# Changing a minibinder against a DUF600 family protein

The binder covers an exposed strand edge, neighboring aromatic and aliphatic side chains, and part of a helix on a DUF600 family protein from Enterobacterales. All structures and binding effects here are computed, not measured in a laboratory.

Target: MSLDDKIYAEIGQLLFNAAPDDAKKIIMDAQLSLDGNCCQFKYNYINDSNDKHWFLPEDGLTDHKLRELLVSLRQFFVENIHSEQPPHWSGCIVTVDVEKMKLNVDFKYED

Starting binder: SISEGNPPELVEKVLDFIEETRQPGDAMAAMINDAGGDTYAVALSLVEADDPDEEKYILKITNLDTGEVKVYPLIYPRIPRN

Structure prediction before any mutation:
């Protein structure tokens, strides 16, 4: 419905597609530069045995699409928050609960 | 050497990424590009080293505009933990 809902849905789909098939929870820890040109990602999943493992997407195209979505999401915050306080989060932690089909985003701020 | 065959600005950013990523037992990815330059996908993952006093990483740099892929094994001394 809203633009940010579409961005969240696309992030969730990309993470679901990139994670191993036995993932029940997927975690992306992202750090996005102010100009959006650099983005760092740490990916983990939790399997059926409650073990946490790292993973990397199959190729860099997934990382590229995720950065573009994060840039768009941060721009959405800028356009829809009309205050002097910058809505400039520096990163986020995205958690996908595969069993419940739920996505959570915790934003990180500088300092 | 990473500095041979890669643009200097990319090398600088990749070295910073490596320094930030050398946390125990993990892997990281990054998107790196500059104004007017190519878009690079960079991945660093910790792999099993032959020597228990060393840490071994595999660095993969993909130029998304050309499709060129470069792979570098990186070996560092293991950092003591008390």
């Amino acid at each position: 419905m809203s633009l940010d809902d579409k961005i969240y849905a696309e992030i969730g789909q990309l993470l679901f597609n990139a994670a191993p098939d036995d993932a029940k929870k997927i975690i992306m820890d992202a750090q996005l530069s102010l100009d959006g040109n650099c983005c760092q990602f740490k990916y983990n999943y939790i399997n059926d045995s409650n073990d946490k493992h790292w993973f990397l997407p199959e190729d860099g195209l997934t990382d590229h699409k995720l950065r573009e979505l994060l840039v768009s999401l941060r721009q959405f915050f800028v356009e829809n928050i009309h205050s002097e306080q910058p809505p400039h989060w520096s990163g986020c932690i995205v958690t996908v609960d595969v069993e419940k089909m739920k996505l959570n985003v915790d934003f990180k701020y500088e300092d | 050497s990473i500095s041979e065959g890669n643009p200097p600005e990319l090398v600088e950013k990749v070295l910073d990424f490596i320094e930030e990523t050398r946390q125990p037992g993990d892997a990281m990815a990054a998107m790196i590009n500059d104004a007017g330059g190519d878009t690079y996908a960079v991945a660093l993952s910790l792999v099993e080293a032959d020597d228990p006093d060393e840490e071994k990483y595999i660095l993969k740099i993909t130029n998304l505009d050309t499709g060129e892929v470069k792979v570098y094994p990186l070996i560092y001394p293991r950092i003591p933990r008390n």

The 82-residue binder pairs its first strand with that edge: Ala29, Met31 and Asn33 make backbone hydrogen bonds to target Phe41, Cys39 and Asn37, respectively. Each trial changes the current lead, initially this design, and is compared with it.

## Trial 1: I32E

Problem: Does I32E do anything to binding at all?

Solution: Not really; it is predicted to be neutral and is not kept. First-strand Ile32 only grazes target Asn37, and glutamate finds no steady partner. The pose shifts, but there seems little to lose at position 32 in this arrangement.

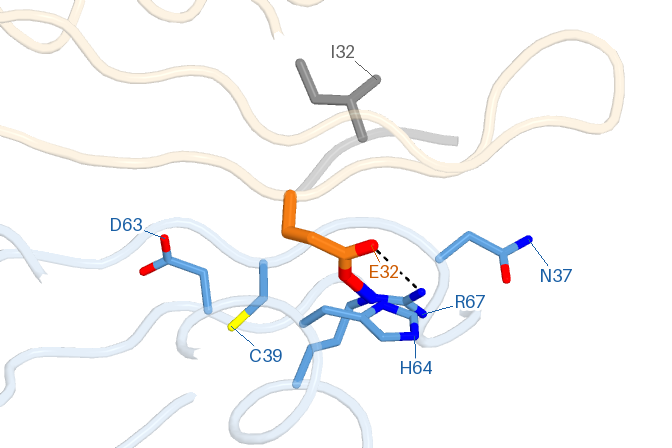
I32E, with the old side chain gray, the new one orange, and target Asn37, Cys39, Asp63, His64 and Arg67 blue. These views use one predicted model apiece and draw its polar contacts as dashes; the text follows the consensus of the predictions, so the two can differ.

## Trial 2: G25V

Problem: Is G25V affinity-enhancing, affinity-reducing or neutral?

Solution: Strongly affinity-reducing, by prediction. Loop residue Gly25 merely brushes target Trp54, yet the valine variant cannot be placed reliably on the target. The loop may need a backbone shape that glycine adopts easily and branched valine resists.

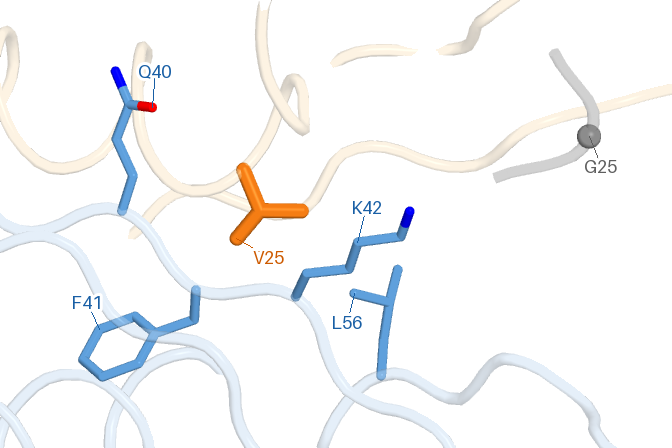
G25V laid onto the earlier pose, near target Gln40, Phe41, Lys42 and Leu56.

## Trial 3: M28W

Problem: What impact does M28W have on binding strength?

Solution: Predicted strength is essentially unaffected, and methionine stays. First-strand Met28 rests against target Gln40 and Lys42. Tryptophan retains only Lys42, so its bulk adds no partner, and binder Asn33 loses its hydrogen bond to target Arg67.

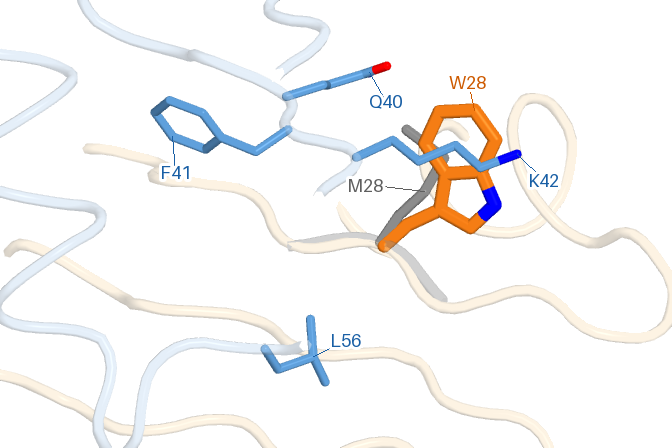
M28W beside target Gln40, Phe41, Lys42 and Leu56.

## Trial 4: D26L

Problem: Does D26L affect binding at all?

Solution: Yes, it weakens predicted binding. Asp26, in a binder loop, forms a salt bridge with target Lys42. Uncharged leucine hardly reaches that lysine, suggesting that the charge pairing matters.

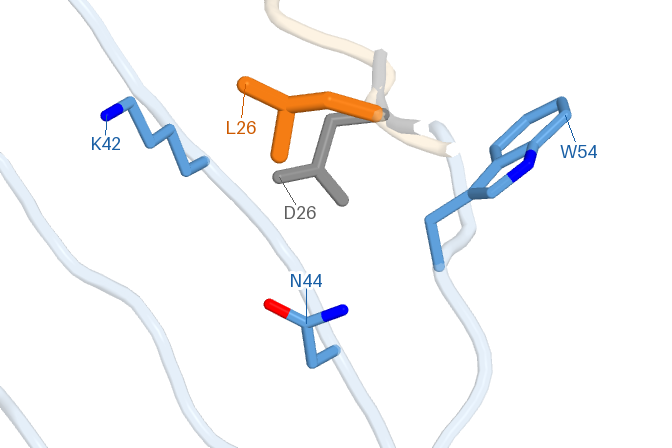
D26L beside target Lys42, Asn44 and Trp54.

## Trial 5: L64N

Problem: Does L64N enhance affinity, reduce it or leave it alone?

Solution: It reduces modelled affinity. The binder's loop residue Leu64 lies against Gly60 and His64 of the target helix. Polar asparagine only skims them, probably giving up useful nonpolar contact.

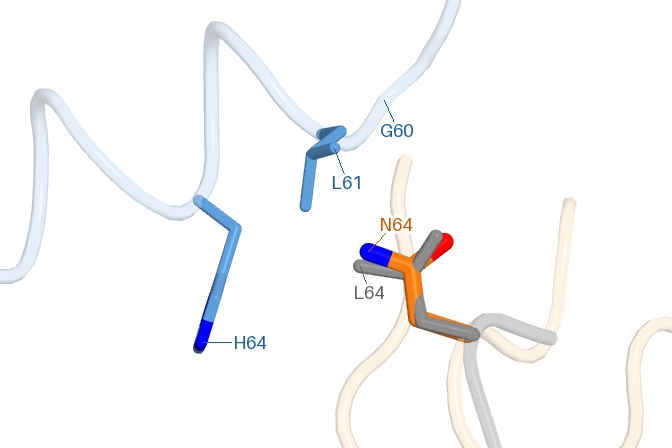
L64N beside target Gly60, Leu61 and His64.

## Trial 6: M28K

Problem: What is the impact of M28K on binding strength?

Solution: Predicted strength increases greatly, and this variant becomes the current lead. Where methionine touches target Gln40 and Lys42, lysine lies against Trp54 and Leu56. Its long, positively tipped chain plausibly suits an aromatic ring.

The strand pairing, or register, also slips by one residue. Binder Ala30 replaces Ala29 as the backbone partner of target Phe41, and binder Met31 now meets target Cys38 and Gln40. The gain may reflect this whole rearrangement.

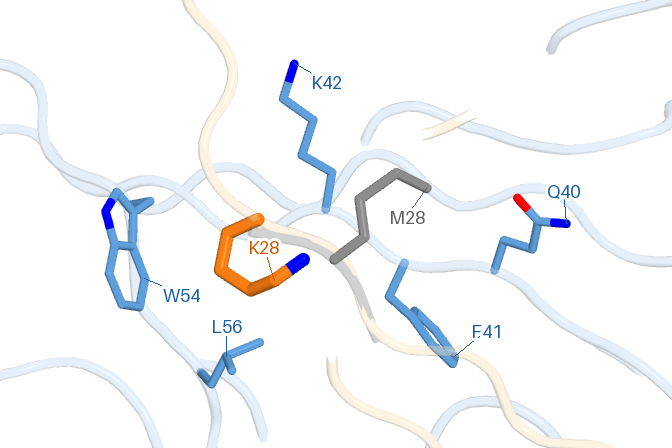
M28K among target Gln40, Phe41, Lys42, Trp54 and Leu56.

## Trial 7: D65N

Problem: Does D65N do anything to binding?

Solution: Yes, it greatly weakens predicted binding. Neither residue at this loop position steadily touches the target, so direct contacts offer no explanation. Elsewhere, binder Lys28 leaves target Trp54, and target Phe41 pairs with binder Ala29 again, suggesting an indirect effect on register.

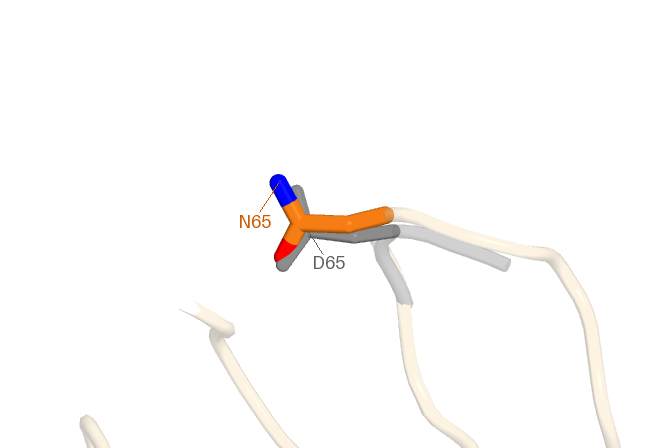
D65N, with no target residue close enough to draw.

## Trial 8: L15E

Problem: Is L15E affinity-enhancing, affinity-reducing or neutral?

Solution: Affinity-enhancing in the prediction, so it joins M28K in the current lead. Neither leucine nor glutamate holds a target contact from this spot in the first helix. Glutamate might suit the binder's own surface, but the contacts leave the gain unexplained.

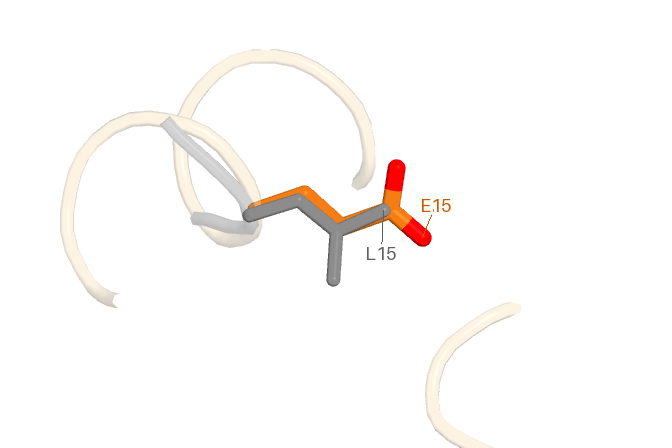
L15E, with no target residue near enough to show.

## Trial 9: D34L

Problem: How does D34L affect binding strength?

Solution: Computed strength decreases sharply. In the current lead, first-strand Asp34 makes a backbone hydrogen bond with target Asn37 and a salt bridge with target Arg67. Leucine keeps neither, the pose shifts, and binder Lys28 leaves target Trp54 and Leu56. Aspartate appears to pin this end of the strand.

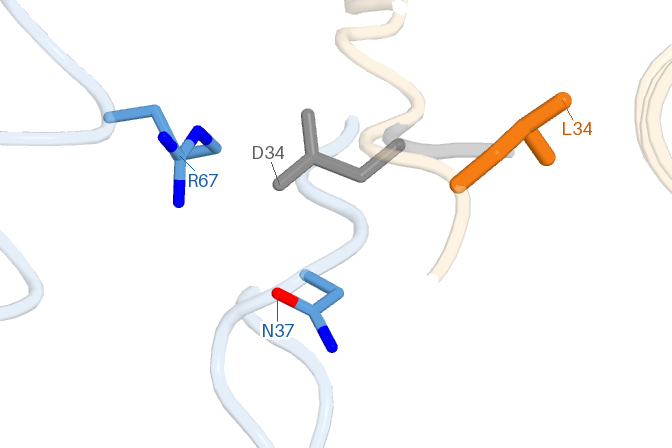
D34L beside target Asn37 and Arg67.

## Trial 10: L64A

Problem: Does L64A make any difference to binding?

Solution: Yes, it greatly weakens modelled binding. Alanine in this loop keeps leucine's contact with target His64 but loses Gly60. The pose shifts, taking binder Lys28 off target Trp54 and Leu56. Together with L64N, this suggests a need for nonpolar bulk.

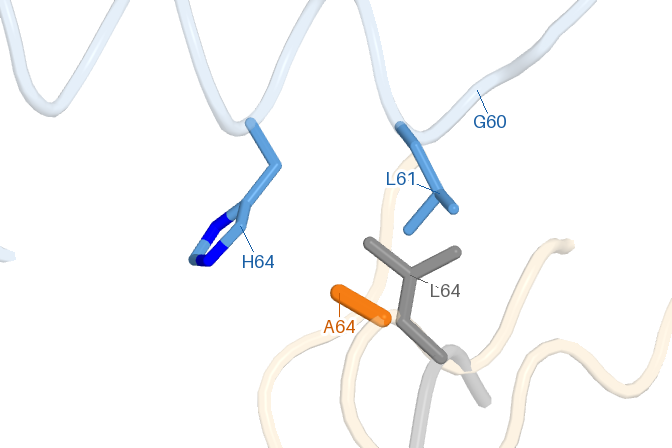
L64A beside target Gly60, Leu61 and His64.

## Trial 11: N33V

Problem: Does N33V count as affinity-enhancing, affinity-reducing or neutral?

Solution: It is predicted to be strongly affinity-reducing. First-strand Asn33 touches target Cys38 in the current lead, whereas valine meets target Phe41, Tyr43 and Asp63 in a different pose. A branched hydrophobic side chain may encourage a competing placement.

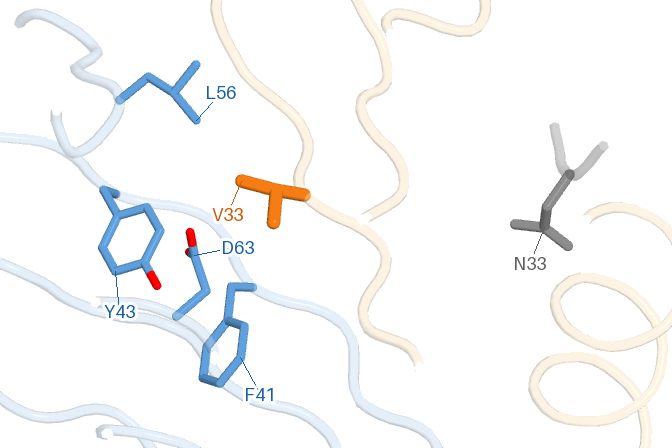
N33V with the old binder laid onto the new pose, near target Phe41, Tyr43, Leu56 and Asp63.

## Trial 12: S45D

Problem: What impact does S45D have on binding strength?

Solution: Expected strength is about the same, and serine stays. Second-strand Ser45 grazes target Leu56, and aspartate sits more fully against it. A charged group probably gains little from a nonpolar neighbor.

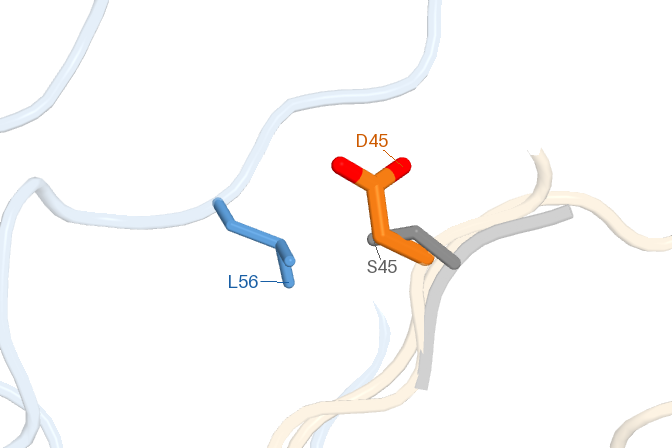
S45D beside target Leu56.

## Trial 13: N33D

Problem: Does N33D do anything to binding at all?

Solution: Yes, it severely weakens predicted binding. Binder position 33 trades target Cys38 for a backbone bond to Asn37 and a salt bridge to Arg67, the partners of binder Asp34 in the current lead. The starting register returns, and binder Lys28 loses target Trp54 and Leu56. The new salt bridge seems to draw the strand into the less favorable alignment.

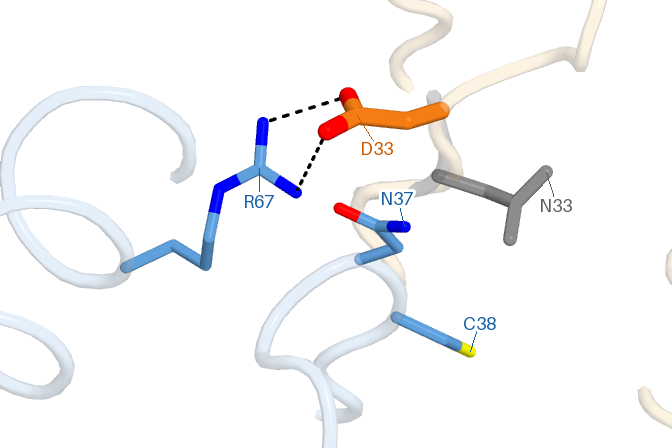
N33D beside target Asn37, Cys38 and Arg67.

## Trial 14: D34P

Problem: Is D34P affinity-enhancing, affinity-reducing or neutral?

Solution: Strongly affinity-reducing, as modelled. Proline has neither a backbone NH for strand pairing nor a charge, and aspartate's bonds to target Asn37 and Arg67 disappear as the pose shifts. Since leucine fares similarly, losing aspartate may be explanation enough.

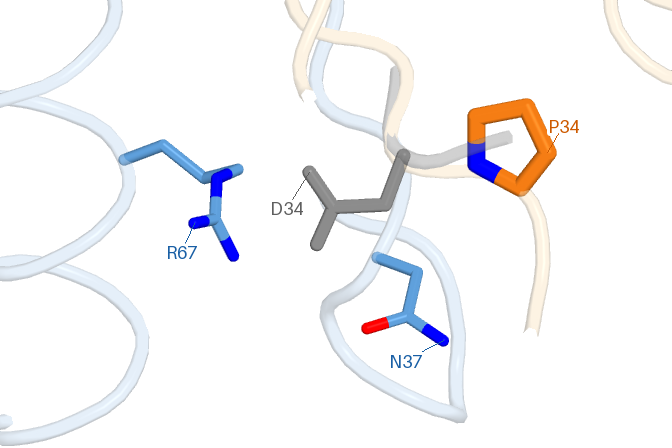
D34P beside target Asn37 and Arg67.

## Trial 15: D26Q

Problem: How does D26Q affect binding strength?

Solution: Predicted strength decreases steeply. Glutamine gives up the loop's salt bridge to target Lys42 and only brushes target Trp54. With D26L, this suggests that the position needs negative charge, and polarity alone is insufficient.

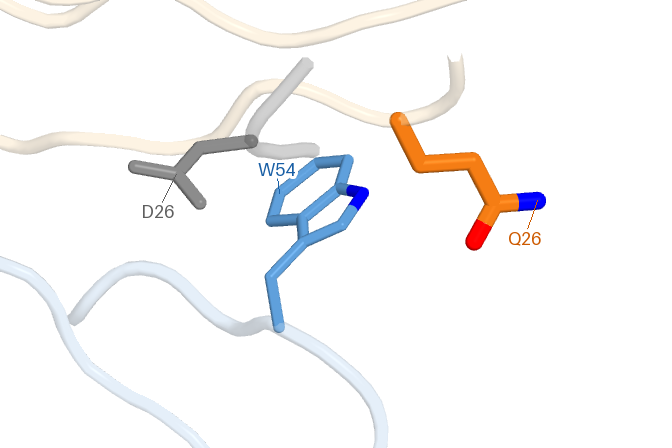
D26Q with the old binder laid onto the new pose, near target Trp54.

## Trial 16: N33A

Problem: Does N33A affect binding at all?

Solution: Yes, it strengthens predicted binding and is kept. Asparagine rests on target Cys38, while alanine only skims Asn37 and Cys38. Elsewhere, target Lys42 gains a hydrogen bond with binder Glu20 and contact with binder Ala29. Binder Asp26 reaches target Trp54, although binder Leu64 loses target Gly60. A small, uncharged residue may let the strand settle without inviting the placements seen with valine or aspartate.

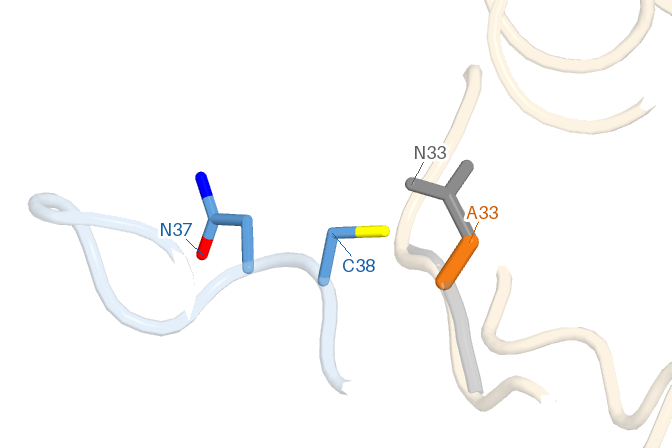
N33A beside target Asn37 and Cys38.

## What this target wants from a binder

The best design carries L15E, M28K and N33A. It is predicted to bind far better than the start, with a confidently modelled interface.

Final binder: SISEGNPPELVEKVEDFIEETRQPGDAKAAMIADAGGDTYAVALSLVEADDPDEEKYILKITNLDTGEVKVYPLIYPRIPRN

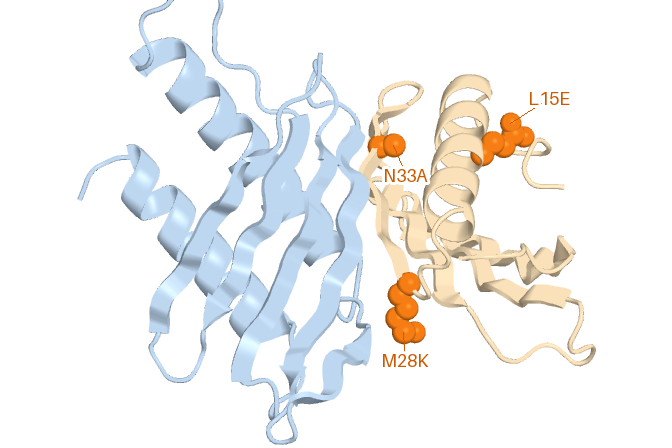
The final complex, with the target pale blue, the binder pale orange, and the L15E, M28K and N33A side chains as orange spheres.

The predictions favor a strand whose Ala30, Ile32 and Asp34 pair with the backbone of target Phe41, Cys39 and Asn37. They favor aspartates at binder positions 26 and 34 facing target Lys42 and Arg67, lysine at 28 against target Trp54, Phe55 and Leu56, small alanine at 33, and bulky, nonpolar leucine at 64 against target His64.

Binder Phe17, Glu20 and Met31 also meet target Gln40, though no trial changes them. Binder Ile32 now lies against target Asp63, His64 and Arg67, so its early tolerance of glutamate may no longer hold.

The predictions also favor binder Glu15, Gly25 and Asp65, despite their having little or no target contact. They argue against removing either salt bridge, making binder position 64 small or polar, and placing valine or aspartate at 33, where new contacts come at the cost of the preferred pose.